The starting design is a 63-residue helical minibinder set against the PTS system transporter subunit IIA of Lacticaseibacillus rhamnosus. Plausible as they may be, all structures and binding effects here are computed predictions, not measurements.

Target sequence: MKIDRILVFTNVNLKTREEVYQFVVKQEFPSDIENAKKLSRELVDREAQGNIQIAESIVLPHAECNYIQRSKLLLIKTQRSIDTWSSDIHDIKVVIVMLLKSDESRNVKMQFVDIMRQLGKDELIEQLLSEDDPELLLKLLS

Starting design: MSFLLKLFSKFSGNGHSFWEFVKFYDNNSEEDFEEMDDDEIYIFFNFFLDELINYRKKKLKKR

This is the structural model for those sequences.
């Protein structure tokens, strides 16, 4: 029951960090405008605490919030690279968003730890950049 | 003593690699995972995330 928390989106037409975060919060809160605004702000604020770039074209935005109902990981591959993500981060093609609810279970947190362990591997990073099939990308992260 | 105290005493400095940390985690995770309370799991999760990000950041700077 490890992988039902991973959502994969490929070939999406998102050109800026703001567009990516709006896409993410709409997936999480399609009807709750206030929580969508909170989550978007939290992702930006958390990014200011430390660099989120984990590879030359990959960022790992993350947030832990008490209003998130289900912890999940969103793998987003854009149609074209995002030329400027932030002042220090450029040419982003892959966005990996980790959303964690505040009182998440040990078992689910361990599943995310296992994904973080895999993201240390250069082979996985290269595969995430080269692979475009959503089902194969899902398998790479499971 | 708690797993987090062992972890921090062993990895408080910058003289370790990410893979040394992963190996330490793998050798202890099943048993120590069951002993940690919710606050300890939260701290451990964020510590692991910080270790990954620092490791990947260092690799980006080295070409």
């Amino acid at each position: 029951m490890k992988i039902d928390r991973i959502l994969v989106f490929t070939n999406v037409n998102l050109k800026t960090r703001e567009e990516v975060y709006q896409f993410v919060v709409k997936q999480e809160f399609p009807s709750d405008i206030e929580n969508a605004k909170k989550l978007s702000r939290e992702l930006v604020d958390r990014e200011a605490q430390g660099n989120i770039q984990i590879a030359e074209s990959i960022v790992l935005p993350h947030a832990e919030c008490n209003y998130i109902q289900r912890s999940k990981l969103l793998l987003i591959k854009t149609q074209r690279s995002i030329d400027t993500w932030s002042s220090d981060i450029h040419d982003i093609k892959v966005v990996i968003v980790m959303l964690l609810k505040s009182d998440e279970s040990r078992n689910v947190k361990m599943q995310f730890v296992d994904i973080m362990r895999q993201l240390g591997k250069d082979e996985l990073i290269e595969q995430l950049l080269s692979e475009d099939d959503p089902e194969l990308l899902l398998k790479l992260l499971s | 003593m708690s797993f987090l105290l062992k972890l921090f005493s062993k990895f408080s400095g910058n003289g370790h690699s990410f893979w040394e940390f992963v190996k330490f985690y793998d050798n202890n995770s099943e048993e120590d995972f069951e002993e940690m309370d919710d606050d300890e799991i939260y701290i451990f999760f964020n510590f692991f995330l910080d270790e990954l990000i620092n490791y990947r950041k260092k690799k980006l700077k080295k070409r």

The binder's helix 4 lies along the target helix running from R106 to G120 and reaches the neighboring strands and loops. Its helix 2 sits beside target M110 to K121, while helix 3 and the following loop meet target R106. Each round modifies the reference, meaning the best design so far.

Round 1 tests F3E/D26E/Y42Q. Binder F3 has no stable contact, D26 forms a salt bridge with target R117, and Y42 rests against target E64. The combination is a predicted winner for binding and becomes the reference. E26 keeps the bridge and adds packing against R117, while Q42 hydrogen-bonds to target E64 and K109; E3 stays unengaged. Glutamate's longer reach and an amide able to pair with both charges may help, although their contributions cannot be separated.

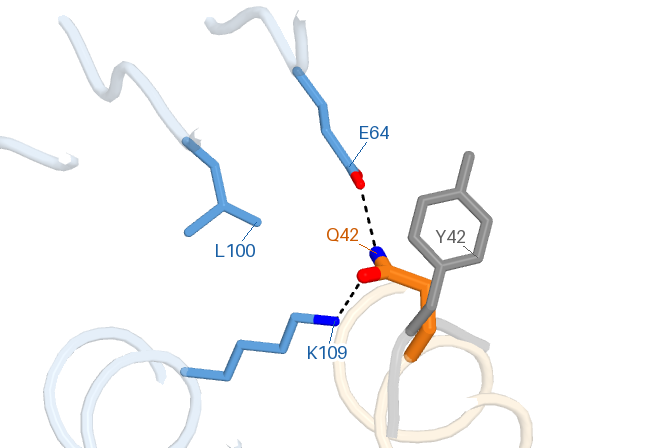
Y42Q beside target E64, L100 and K109, with the old side chain gray, the new one orange and target residues blue. Throughout, dashed lines are the polar contacts of just the one model drawn; the text goes by what most predictions agree on, which may be fewer bonds.

Round 2 tests V22L/F45V. Binder V22 touches target R117, and F45 nestles among target L100, K109, F112 and M116. If these swaps are made, the binder is expected to bind far worse, so the reference stands. L22 still meets R117, but V45 reaches only target K109 and V113. A small branched side chain probably underfills the largely nonpolar site that held the ring.

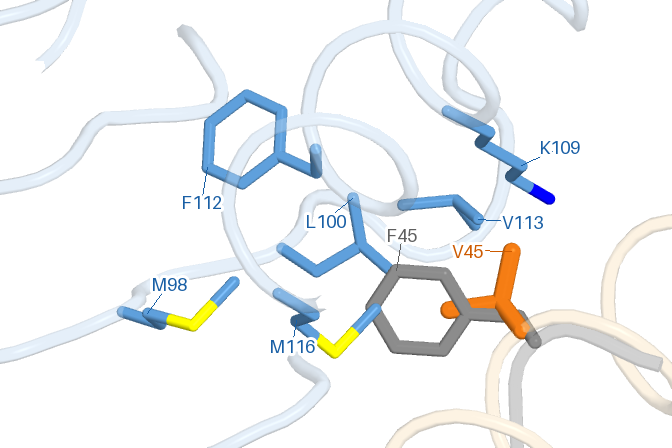
F45V with target M98, L100, K109, F112, V113 and M116.

Round 3 introduces F18Y/F48I. Binder F18 lies on target G120, and F48 spans target V113, M116 and R117. What the pair does is reduce predicted binding, and it is dropped. Y18 keeps its contact and adds hydrogen bonds to the target backbone at M116 and R117, whereas I48 loses R117. The new bonds may fail to repay the lost packing or the cost of burying a hydroxyl.

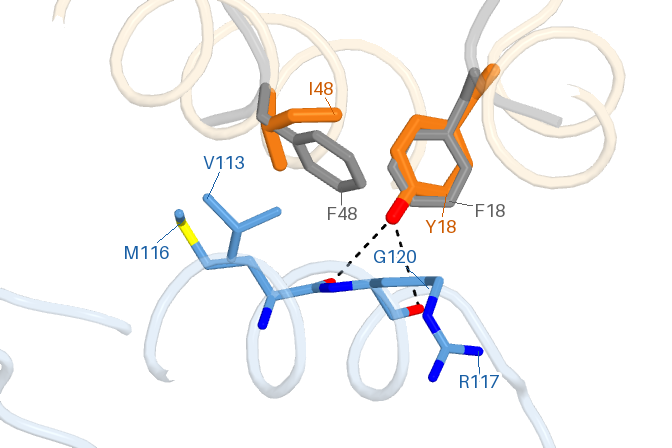
F18Y/F48I with target V113, M116, R117 and G120.

Round 4 makes I41F/Y55H. Binder I41 contacts target R106 and K109, and Y55 contacts target G120. The computed effect on binding is favorable, and both swaps enter the reference. F41 extends its packing to target M110, and H55 adds a hydrogen bond to the G120 backbone. Binder D37 gains a backbone hydrogen bond to R106, while E26 and F44 lose some packing. Either the broader nonpolar face or the added bonds could explain the gain.

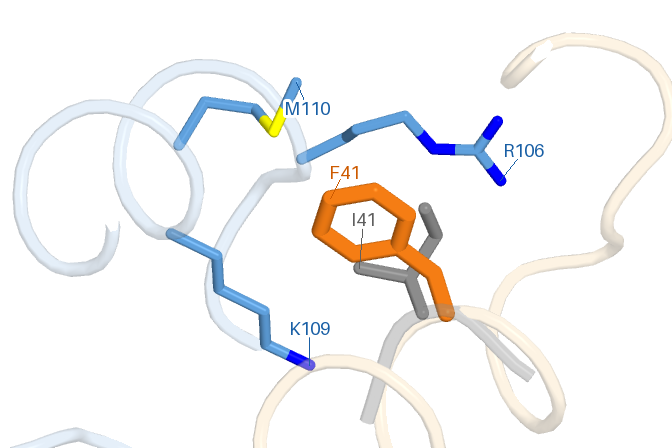
I41F with target R106, K109 and M110.

Round 5 combines F45E/R56M/K57Y. Binder F45 is now surrounded by target M98, L100, K109, F112, V113 and M116. Binder R56 hydrogen-bonds to the target backbone at I54 and G120 and pairs with D122, while K57 grazes target N51. Through these swaps the modelled affinity falls sharply, and none is kept. No reliable placement emerges for the variant. Putting a charge in a nonpolar site and removing arginine's polar links are both plausible causes.

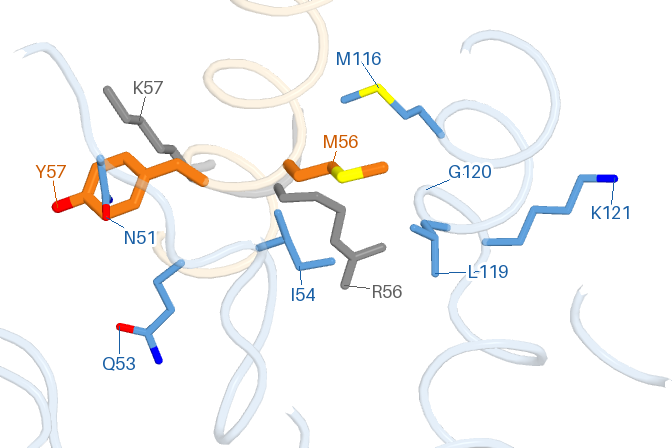
R56M/K57Y with target N51, Q53, I54, M116, L119, G120 and K121.

Round 6 tests F33L/D37T/Q42D. Binder F33 and D37 bond through their backbones to target R106, F33 also touches target M110, and Q42 bonds to target K109. Once the swaps are in place, the binder is predicted to bind more loosely, and the reference is retained. L33 and T37 preserve the old contacts. D42 forms a salt bridge with K109 but sits close to target E64, where repulsion between the acids may outweigh that attraction.

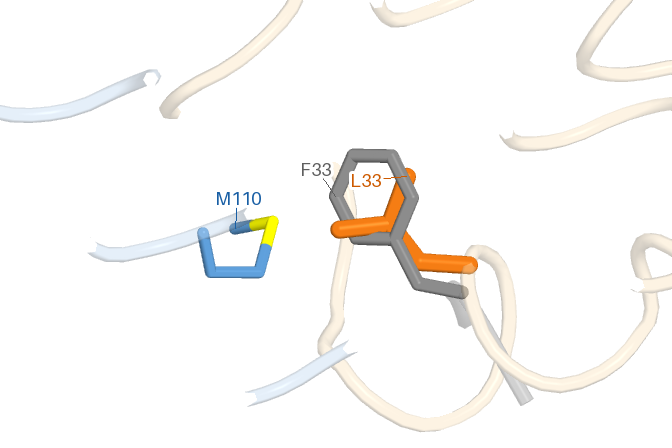
F33L with target M110.

Round 7 makes F48L alone, replacing the ring that covers target V113, M116 and R117. This swap is a predicted loser by a wide margin and is discarded. L48 keeps the first two contacts but misses R117, as isoleucine did, and binder F18 loses target G120. Nonpolar character alone seems insufficient here; the reach and flat face of the ring probably matter.

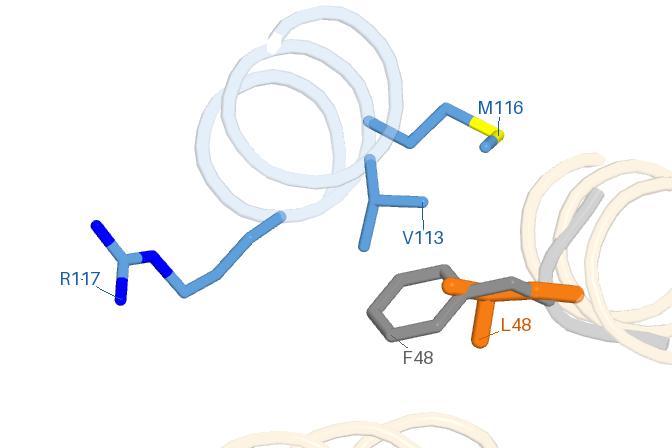
F48L with target V113, M116 and R117.

Round 8 introduces F45Y/R56I/L60F. Binder F45 occupies the site around target F112, R56 links target I54, G120 and D122, and binder L60 lies against target Q53, A55 and E56. If all three are made, computed binding is far worse, so the reference is unchanged. The variant cannot be positioned with confidence. An unwelcome hydroxyl, the loss of arginine's bonds or crowding at the target loop could each contribute.

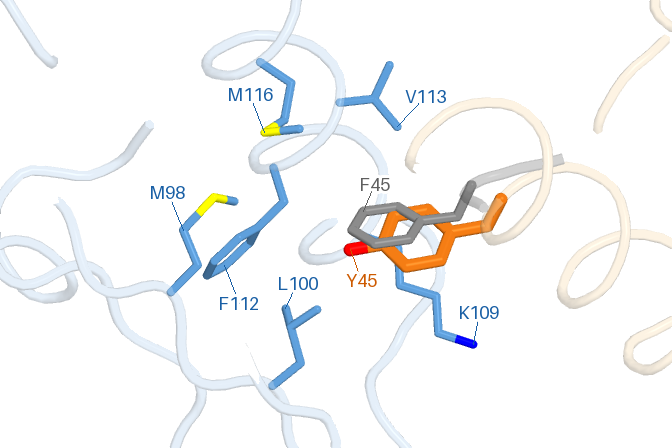
F45Y with target M98, L100, K109, F112, V113 and M116.

Round 9 pairs F41A/L60M. Binder F41 covers target R106, K109 and M110, and binder L60 touches the target loop from Q53 to E56. What these swaps do is weaken expected binding, and they are set aside. A41 reaches only R106, while M60 stays on the loop at Q53, I54 and A55. Binder D38 trades its salt bridge with R106 for hydrogen bonds involving backbone atoms. Removal of the ring is the likelier cost.

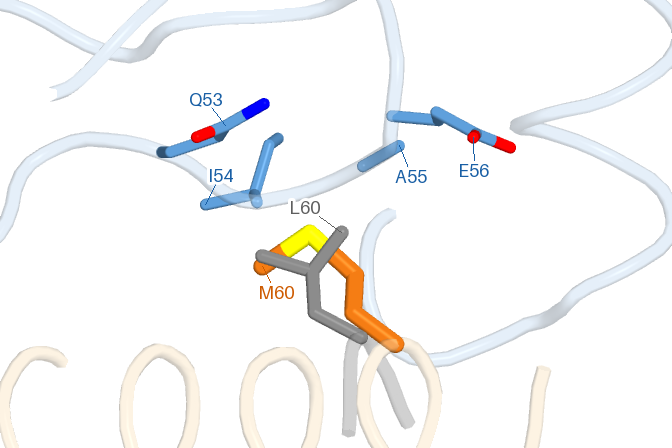
L60M with target Q53, I54, A55 and E56.

Round 10 tests F41A/R56Y, changing the same ring together with the arginine bonded to target I54, G120 and D122. The predicted effect on binding is unfavorable, and neither swap is retained. A41 loses target M110, and Y56 lies along target Q53 to E56 without the former hydrogen bonds or salt bridge. Binder D37 and D38 also lose their links to target R106. The added loop packing apparently cannot compensate.

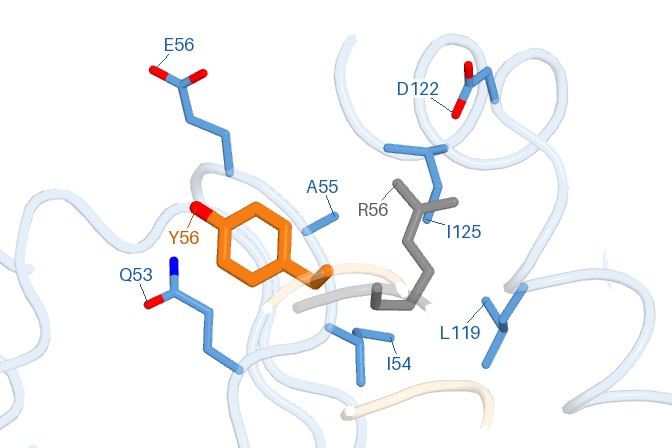
R56Y with target Q53, I54, A55, E56, L119, D122 and I125.

Round 11 makes Y25K, at a binder residue resting on target M110 and V113. With this one modification, modelled affinity drops steeply, and the tyrosine stays. K25 retains M110 and forms a salt bridge with target D114, but gives up V113. A charge pair that must compete with water is probably a poor exchange for aromatic cover over a nonpolar patch.

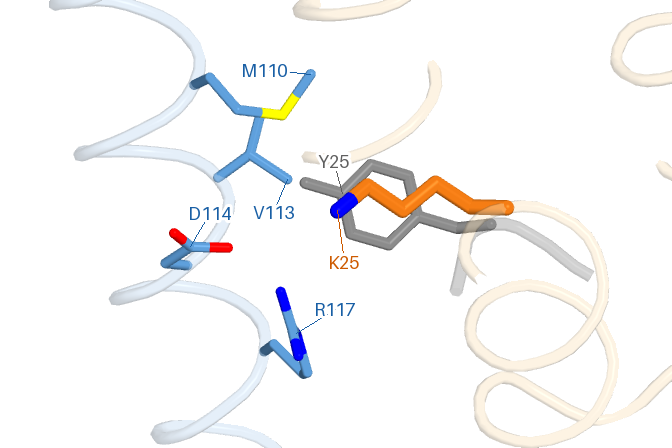
Y25K with target M110, V113, D114 and R117.

Round 12 makes F44M, where the binder's ring only brushes target V113. Once this swap is made, the binder is predicted to bind more tightly, and the variant becomes the reference. M44 has no persistent target contact, so the contacts do not explain the gain. A flexible side chain might let the binder's own helices settle better.

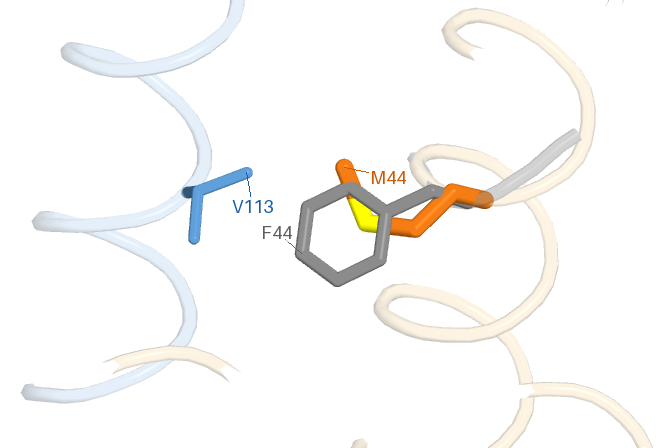
F44M with target V113.

Round 13 combines V22S/F41A. Binder V22 leans on target R117, and F41 on target R106, K109 and M110. The pair is a heavy loser for predicted binding and is not carried forward. S22 hydrogen-bonds to R117, but A41 loses M110, and binder M36, D37 and D38 lose their original links to R106, although D38 finds its backbone. The decline exceeds that of the other F41A variants, suggesting an added cost from serine, though the backgrounds differ.

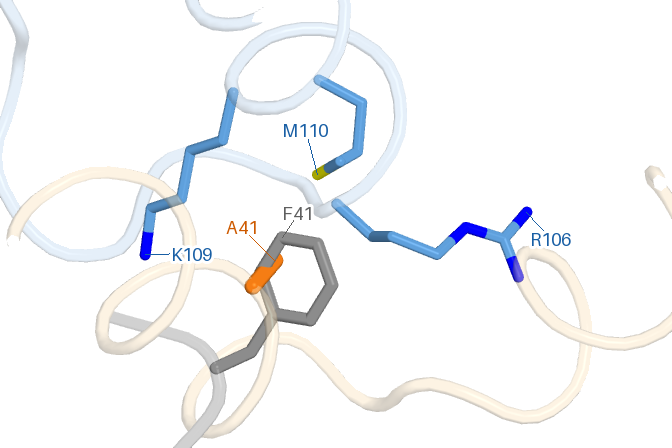
F41A with target R106, K109 and M110.

Round 14 tests F18I, at a binder ring now touching target R117 and G120. If it is made, the binder is expected to bind much more weakly, so phenylalanine remains. I18 makes no lasting contact, and the binder shifts on the target. Its W19 moves from target G120 and K121 to R117, and its D38 approaches the like-charged target E64. The ring may help hold helix 2 in register.

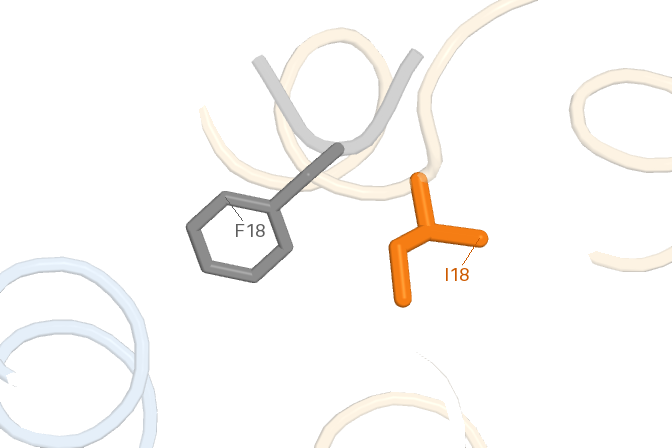
F18I, with the earlier binder overlaid on the variant's pose and no target residue near enough to draw.

Round 15 introduces F48Q/L49A/L52D. Binder F48 covers target V113, M116 and R117, L49 meets target H62 and M116, and L52 meets target M116 and L119. What the trio does is greatly reduce computed binding, and it is rejected. No trustworthy arrangement of the complex is found. Polar, small and charged replacements probably dismantle the nonpolar surface around M116, but no single swap can be blamed.

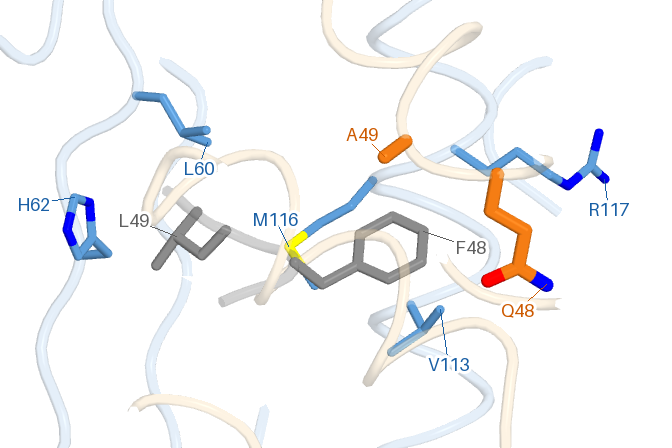
F48Q/L49A, overlaid on the earlier design's pose, with target L60, H62, V113, M116 and R117.

Round 16 makes F33W, at a binder residue that touches target M110 and bonds through its backbone to target R106. The predicted effect on binding is about nil, and the reference stays. W33 preserves both interactions, and binder F45 picks up target M98. The larger ring seems tolerated but finds no new partner.

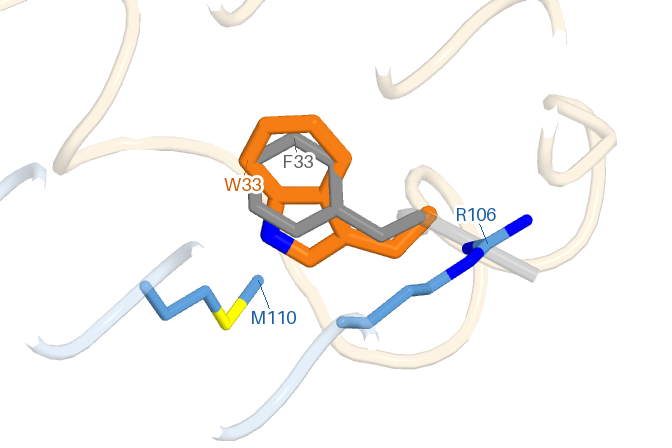
F33W with target R106 and M110.

The best design is the reference from round 12, carrying F3E/D26E/I41F/Y42Q/F44M/Y55H. It is predicted to bind far better than the start, and its interface is modelled with confidence.

Final design: MSELLKLFSKFSGNGHSFWEFVKFYENNSEEDFEEMDDDEFQIMFNFFLDELINHRKKKLKKR

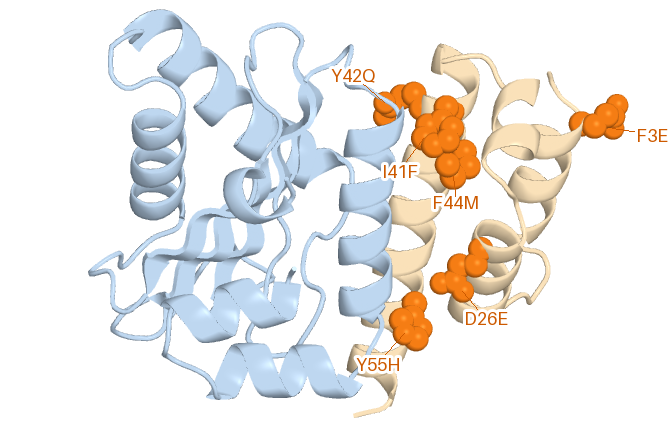
The final complex, with the target pale blue, the binder pale orange and side chains that differ from the start as orange spheres.

The predictions favor a binder that covers the target helix from R106 to G120 with aromatic side chains. Single swaps give the clearest support for binder F18 near target G120, Y25 over target V113, and F48 across target V113, M116 and R117. Combined swaps also point to phenylalanine at binder positions 41 and 45 and, less directly, to nonpolar residues at 22, 49 and 52. Position 33 accepts phenylalanine or tryptophan, while position 44, away from stable target contact, does better with methionine than with phenylalanine.

Around this core, the favored design places matching polar groups, none tested alone: binder E26 at target R117, D38 at target R106, a neutral Q42 between target E64 and K109, H55 at the target G120 backbone, and R56 at the target backbone and D122. The predictions argue against shrinking the central rings, putting charge into the nonpolar face, placing an acid beside target E64, or giving up broad packing for a new hydrogen bond or salt bridge.